Scientist: The target is a BRCT domain-containing protein from the Parcubacteria group, and the site mixes greasy side chains with charged ones. How does a nanobody cover the first kind without stranding the second away from water? Here are the sequences.

Target: MHIKPTDISKYFNKLSIEDLQRIEDIGPTVAASIYNWFHDAQNVKLLEKLDRSGVKVEVPRSHLTGDHPRGGRFQGKSFVLTGELESVTRDEAKEKIRALGGDVSSSVSKNTDYVVVGKNPGSKYDKAMELGVKIIDEKEFLRTIKD

Starting nanobody: QVQLQESGGGLVQAGGSLRLSCAASERSVNFLVMGWFRQGPGKEREFAAAIPKPGGKAYYADSVKGRFTISRDNDKNTVYLQMNSLKPDDTAVYYCAADTTFNSKQVGLPSGYRYWGQGTQVTVSS

A model of the two together, with the target as the first chain:
């Protein structure tokens, strides 16, 4: 699905700094930067210029298999798996992550975006808690890769 | 729809104890964190305690450390809050909260929790 650059401006113009902070990993400083960018007339004008030039923004579709934008969902995201997965093998989980542009690491670091936790997780679960890395269970992980 | 139901609230004298319970309507949901927030008269909702796994590290607001103990039973999707040495300042509506994800940096923030109960009143008289 494609949208116009000006549609992006219209969407973000309706959001307050508080609204933006509801997005995961967005704090007050980043929220203010986003808010100020979309309320700056020069930046809105830039988006209008891109629109007039025929630039389109691709938006992932969540409901069509052939049209789903699969390769960008986890782009630049790092995963660690821990514990025993019930619905898929670890190799299947890694393949699904990589198919969506993600990376799978063997250890948890502050740069890890998600730890997927199965049954009887070991020290990687505790490390994720210590470092403040987001932990998701297998069910939530599978729900995310379907969309 | 998963619902959280609190119980155990009531009126207690200062220095007394109460035990709150909160159970999920469906046991199949795997909550990675369960906890309690509270809202006193004229105040914003504030963090009290949370626990990401049974027997694991619990998180407490400074105002309740040493007096409150959180525990959970994963088999029943139930979280408990043992409140001892209660003070009038502990008077509040206590809300059960839970989420299927967990980030320790967001444990004290309401935005870290997708599921909420309707609340149970705790009143501590002097």
């Amino acid at each position: 699905m494609h949208i116009k650059p000006t549609d992006i401006s219209k969407y973000f113009n309706k959001l307050s700094i508080e609204d933006l902070q509801r997005i995961e990993d967005i704090g007050p400083t980043v929220a203010a930067s986003i808010y100020n960018w979309f309320h700056d007339a020069q930046n809105v004008k830039l988006l209008e210029k891109l629109d007039r030039s025929g630039v389109k923004v691709e938006v992932p579709r969540s409901h069509l298999t052939g049209d789903h934008p699969r390769g960008g969902r986890f782009q630049g995201k790092s995963f660690v798996l821990t514990g025993e997965l019930e619905s898929v093998t670890r190799d299947e989980a890694k393949e699904k992550i990589r198919a969506l542009g993600g990376d799978v690491s063997s250890s948890v670091s502050k740069n890890t975006d998600y730890v997927v936790v199965g049954k009887n997780p070991g020290s990687k679960y505790d490390k994720a808690m210590e470092l403040g890395v987001k932990i998701i269970d297998e069910k939530e992980f599978l729900r995310t890769i379907k969309d | 729809q998963v619902q959280l139901q609190e119980s155990g609230g009531g009126l207690v004298q200062a220095g007394g104890s109460l035990r709150l319970s909160c159970a999920a309507s469906e046991r199949s949901v795997n909550f990675l964190v369960m906890g309690w927030f509270r809202q006193g008269p004229g105040k914003e909702r504030e963090f009290a305690a949370a626990i990401p796994k049974p027997g694991g590290k619990a998180y407490y607001a400074d105002s309740v450390k040493g007096r409150f103990t959180i525990s959970r039973d994963n088999d029943k999707n139930t979280v408990y809050l043992q409140m001892n040495s209660l003070k009038p300042d502990d008077t509040a509506v206590y809300y059960c909260a839970a989420d299927t994800t967990f980030n320790s940096k967001q444990v004290g923030l309401p935005s870290g929790y997708r599921y909420w109960g309707q609340g149970t009143q705790v009143t501590v008289s002097s």

Colleague: We have only predictions to go on: every structure and outcome here is computed, and none is measured. Numbering runs sequentially along each chain, with no antibody scheme. Residues we mention from 117 upward are the target's, and lower ones are the binder's. Each round is compared with the parent sequence, the best design so far.

Scientist: Take G55K in CDR2, where the glycine has no lasting contact.

Colleague: It comes out far ahead in the prediction and is kept. K55 lies against Y125, hydrogen-bonds to it through backbone and forms a salt bridge with D126. Lysine probably suits this helix because it offers hydrocarbon for the ring and a positive tip for the acid.

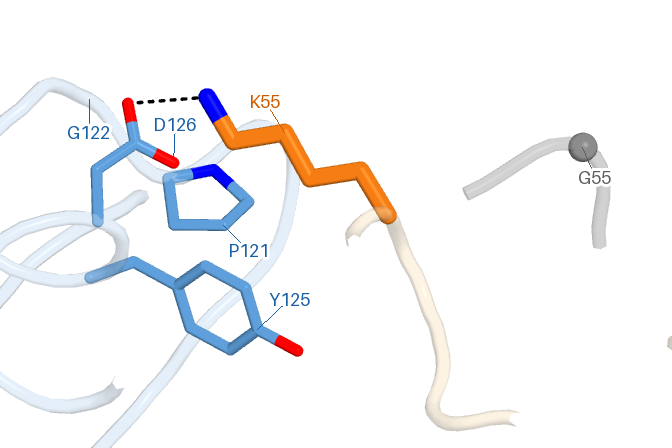
G55K near target P121, Y125 and D126, with the old side chain gray, the new one orange and the target blue. The close-ups each come from a single predicted structure, whose polar contacts are dashed; the text goes by what most predictions agree on, which may be fewer bonds.

Scientist: Next door, P54 now rests on P121 and Y125. What does P54Y do?

Colleague: It is predicted to boost binding and joins the parent sequence. Y54 keeps both neighbors, reaches V117 and makes a backbone hydrogen bond with Y125, though K53 and K55 lose theirs. The broad ring likely covers more nonpolar surface.

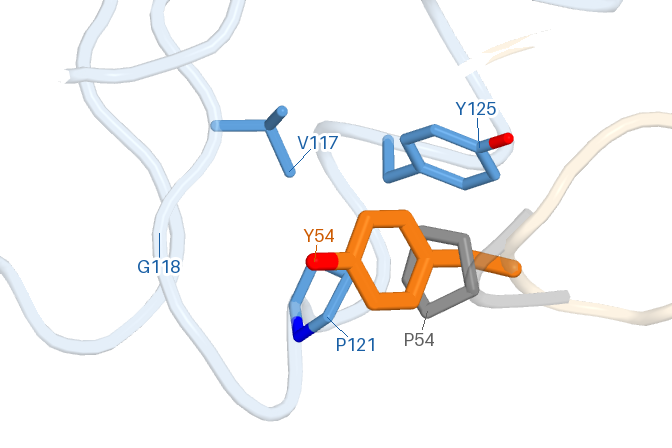
P54Y with target V117, P121 and Y125.

Scientist: And P52Y? That CDR2 proline only grazes Y125 and M129.

Colleague: This one comes out behind in the prediction and is dropped. Y52 presses on both, but the binder shifts, and L32 and Y54 lose V117. The added bulk seems to displace useful contacts.

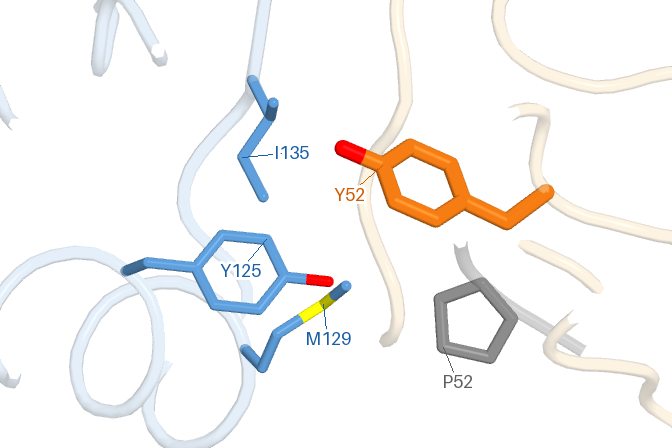
P52Y with target Y125, M129 and I135.

Scientist: What about K55V, replacing the lysine that meets Y125 and D126?

Colleague: It is predicted to be strongly deleterious, with no reliable docking, so K55 stays. Valine cannot pair with D126, and its branching may also suit the loop poorly.

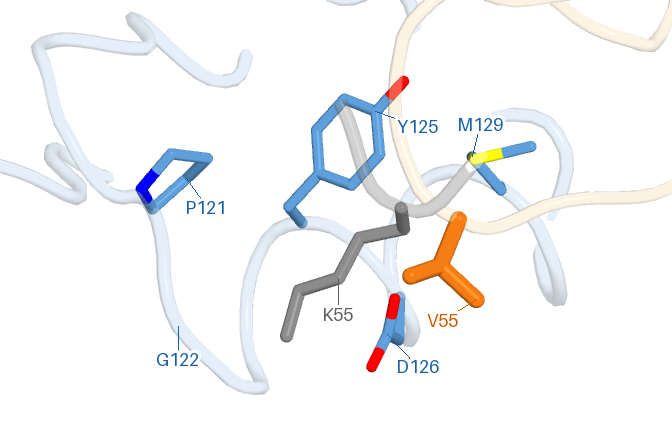
K55V with target Y125, D126 and M129.

Scientist: In CDR3, N103 hydrogen-bonds to the G132 backbone and touches K134. How does N103Y fare?

Colleague: It is predicted to diminish binding and is set aside. Y103 still touches K134, but the G132 bond goes, as do the bonds from N30 to D137 and S104 to M129. A small polar group probably fits this target loop better.

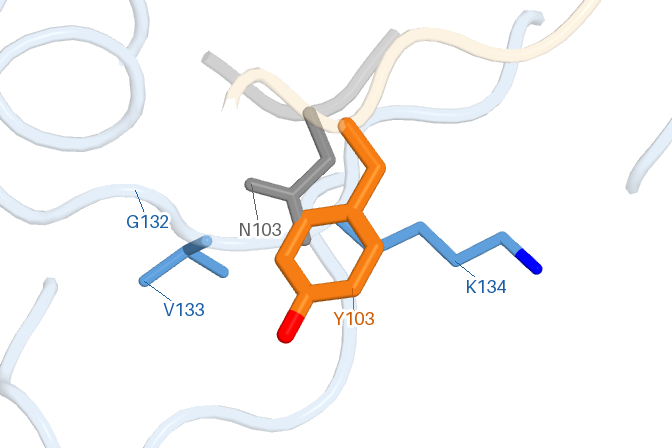
N103Y with target G132, V133 and K134.

Scientist: N30 in CDR1 sits against D137 and hydrogen-bonds to it. What happens with N30S?

Colleague: The variant falls far behind in the prediction and has no dependable placement, so N30 remains. Perhaps the shorter serine struggles to reach D137 in this setting.

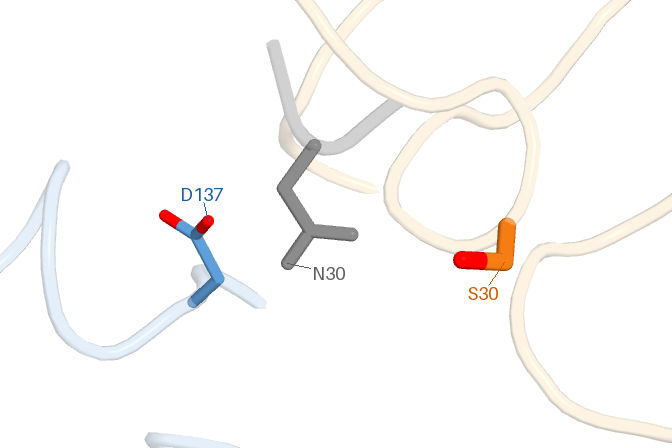
N30S, overlaid on the earlier pose, with target D137.

Scientist: F102 in CDR3 contacts M129 and I135, and pairs backbone to backbone with I135. What of F102L?

Colleague: It is predicted to be beneficial and carries forward. L102 keeps M129 and the backbone pairing but loses the packing against I135. T100 gains a backbone bond with D137, and S28 one with K139. The smaller side chain may let the loop settle along the target's strand.

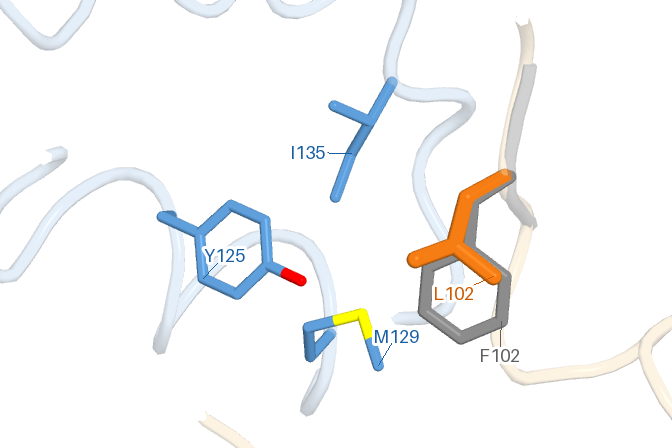
F102L with target Y125, M129 and I135.

Scientist: With L102 in place, N30 still bonds to D137. How does N30S do here?

Colleague: Again it is predicted to diminish binding sharply, leaving the pose uncertain. L102 apparently does not compensate, and N30 stays.

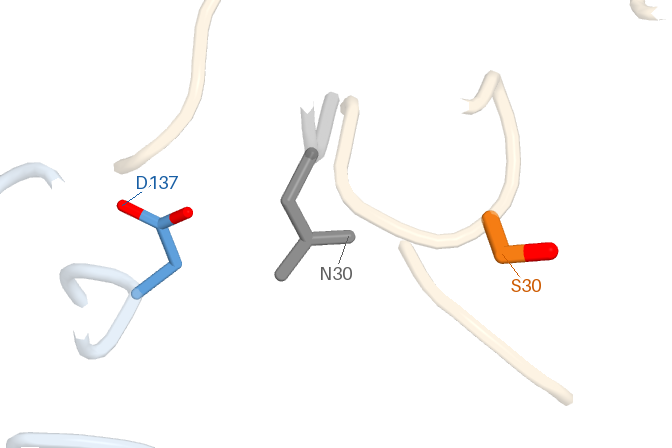
N30S, overlaid on the L102 design's pose, with target D137.

Scientist: Consider S28A, Y54I and S104D together. S28 in CDR1 has its backbone bond with K139, Y54 covers V117, P121 and Y125, and S104 in CDR3 touches M129 and bonds to its backbone.

Colleague: The set comes out far behind in the prediction, without a trustworthy pose, and is discarded. Isoleucine may cover less surface, and aspartate would lack serine's hydrogen-bond donor, but no single replacement can be blamed.

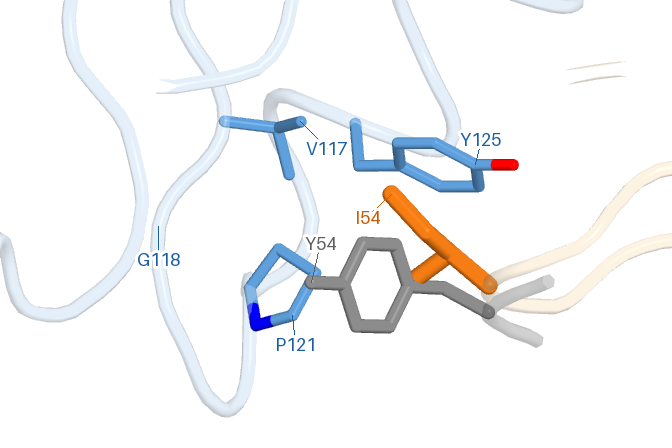
Y54I with target V117, P121 and Y125.

Scientist: What if the asparagine bonded to D137 grows, as in N30Y?

Colleague: That is predicted to be highly deleterious and is not kept. No clear binding mode emerges; the ring may be too large to place its hydroxyl by D137.

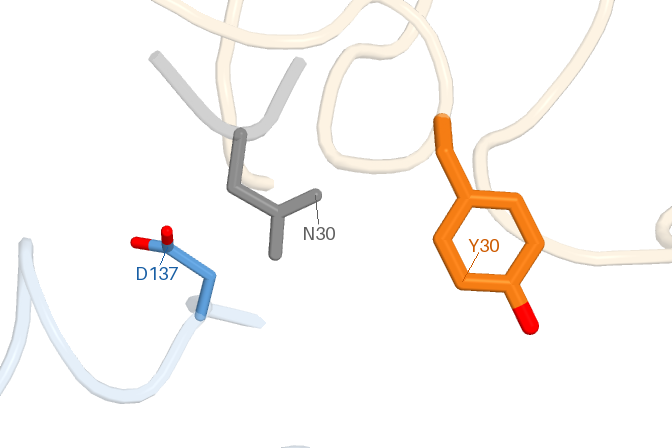
N30Y, overlaid on the earlier pose, with target D137.

Scientist: Now N30S, L32I and T101V. N30 bonds to D137, L32 in CDR1 touches V117, I135, I136 and D137, and T101 in CDR3 touches K134 and I136.

Colleague: Together they come out ahead in the prediction, and all enter the parent sequence. S30 bonds to D137 and touches K139, I32 narrows to I135 and I136, and V101 keeps the threonine's partners. K53 gains a salt bridge with D137, while R114 loses one with E140. So serine can reach D137 when its neighbors change, perhaps because they reseat the loops. This round cannot divide the credit.

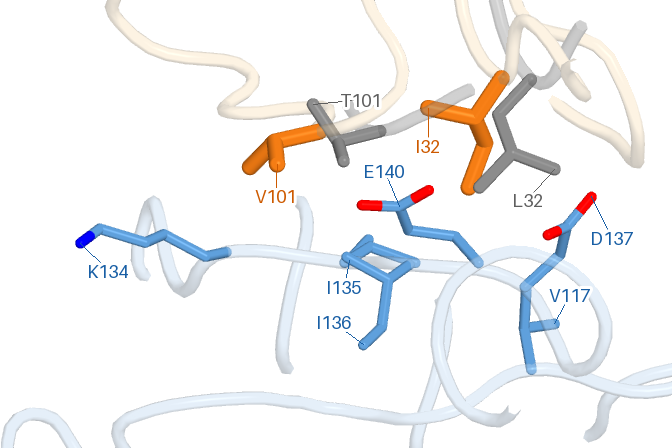
L32I and T101V with target K134, I135, I136 and D137.

Scientist: I32 now lies against I135 and I136. How about I32F?

Colleague: It is predicted to diminish binding greatly, and the docking becomes unreliable. The space beside that strand is probably too tight for a ring, so I32 stays.

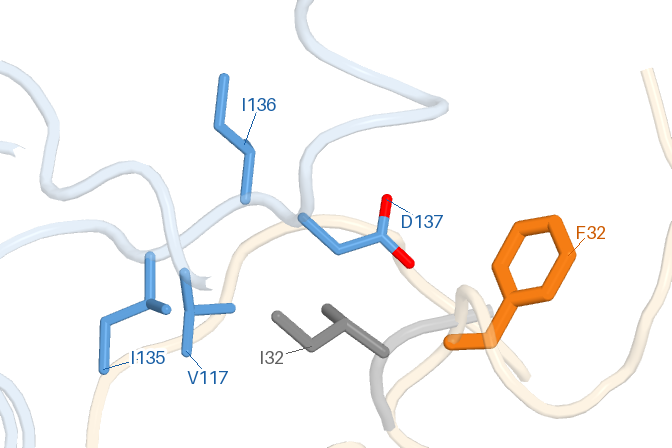
I32F, overlaid on the earlier pose, with target I135, I136 and D137.

Scientist: And S28I, where the serine now only brushes K139?

Colleague: It is predicted to be neutral, and the parent sequence stands. I28 makes a backbone bond with K139, which likely depends little on the side chain.

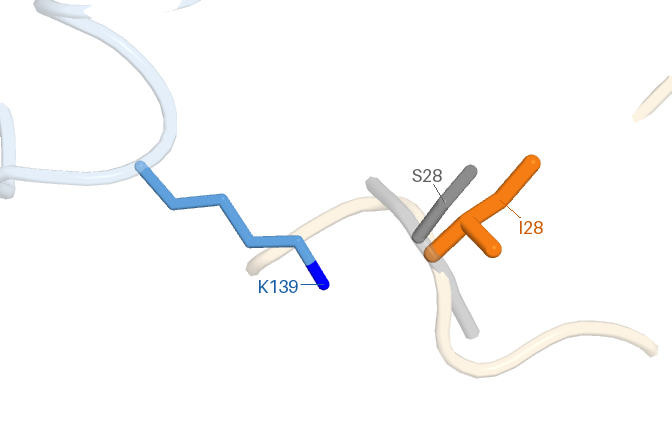
S28I with target K139.

Scientist: Take S28A, P52G and Y54G. S28 and P52 skim K139 and Y125 respectively, while Y54 contacts V117, P121 and D137.

Colleague: The combination lands far behind in the prediction and is dropped. A28 makes the K139 backbone bond and G52 still skims Y125, but G54 holds nothing steadily. The binder shifts, I32 loses I136 and N103 loses G132. Removing the ring is a plausible cause, though two new glycines could also loosen CDR2.

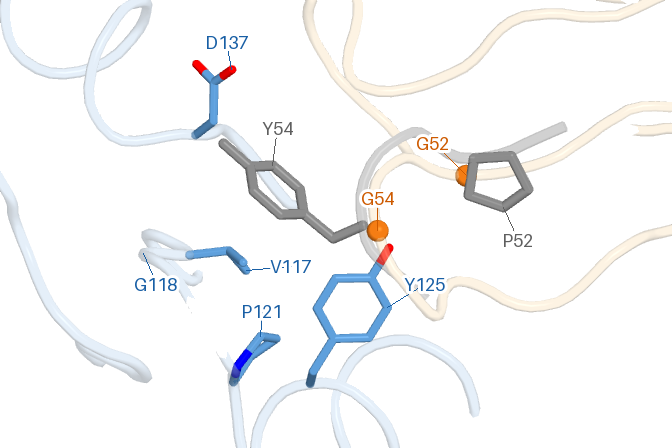
Y54G and P52G with target V117, P121, Y125 and D137.

Scientist: What about K55E, T100Y and K105R? K55 meets Y125 and D126. In CDR3, T100 hydrogen-bonds to E140 and K105 touches G132.

Colleague: They are predicted to be strongly deleterious as a group, and none is kept. E55 retains only the backbone bond with Y125, Y100 touches E140 without bonding, and S30 loses D137. R105 adds a bond to the L131 backbone. Repulsion between E55 and D126 is a likely contributor, although it is not isolated here.

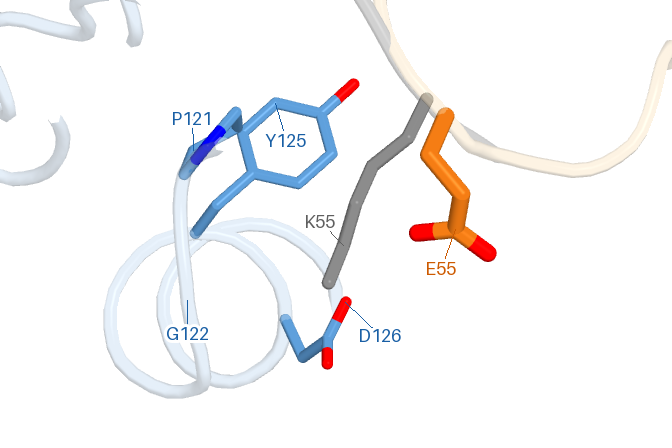
K55E with target P121, Y125 and D126.

Scientist: And I32L, returning leucine to the position against I135 and I136?

Colleague: It comes out far behind in the prediction, with no convincing pose, so I32 remains. Leucine is tolerated alongside N30 and T101, but with S30 and V101, isoleucine's branching near the backbone appears necessary.

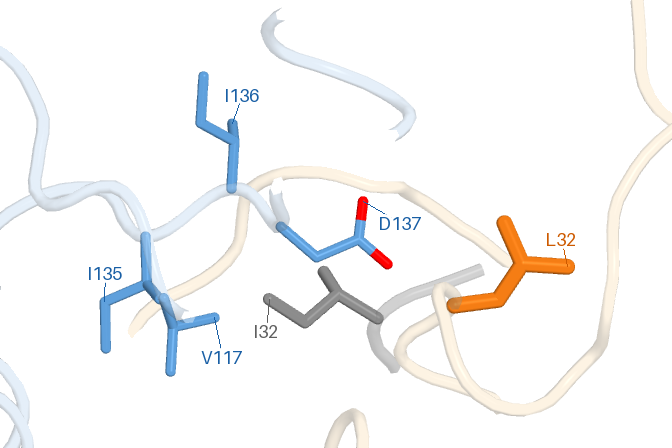
I32L, overlaid on the earlier pose, with target I135, I136 and D137.

Scientist: Which design is best overall?

Colleague: The one carrying N30S, L32I, P54Y, G55K, T101V and F102L. It comes out far ahead of the start in the prediction, with a confidently modelled interface.

Final nanobody: QVQLQESGGGLVQAGGSLRLSCAASERSVSFIVMGWFRQGPGKEREFAAAIPKYKGKAYYADSVKGRFTISRDNDKNTVYLQMNSLKPDDTAVYYCAADTVLNSKQVGLPSGYRYWGQGTQVTVSS

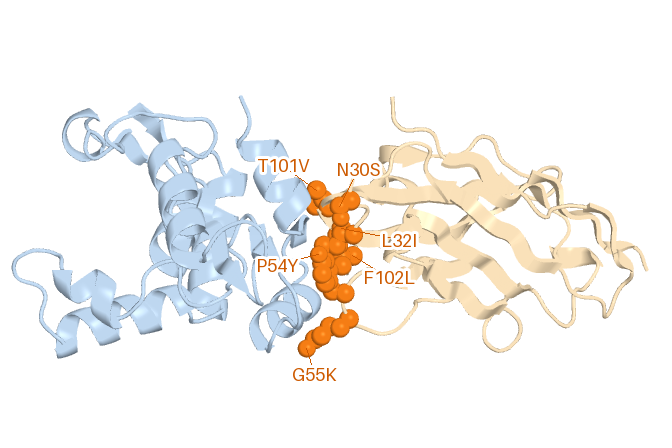
The final complex, with the target pale blue, the binder pale orange and side chains differing from the start as orange spheres.

Scientist: So what does this target want from a binder?

Colleague: The predictions favor lysine at binder position 55 for Y125 and D126, and a broad ring at 54 over V117 and P121. Along the strand around I135 and I136, they favor compact nonpolar side chains: I32, V101 and L102, with the backbone of 102 paired to I135. Small polar residues supply hydrogen bonds, from 30 to D137, 100 to E140, 103 to G132 and 104 to M129, while K53 pairs with D137.

They disfavor rings at 30, 32, 52 and 103, and giving up the positive charge at 55. Positions 30 and 32 are best chosen together, since serine at 30 is favored only in the design that also has I32 and V101.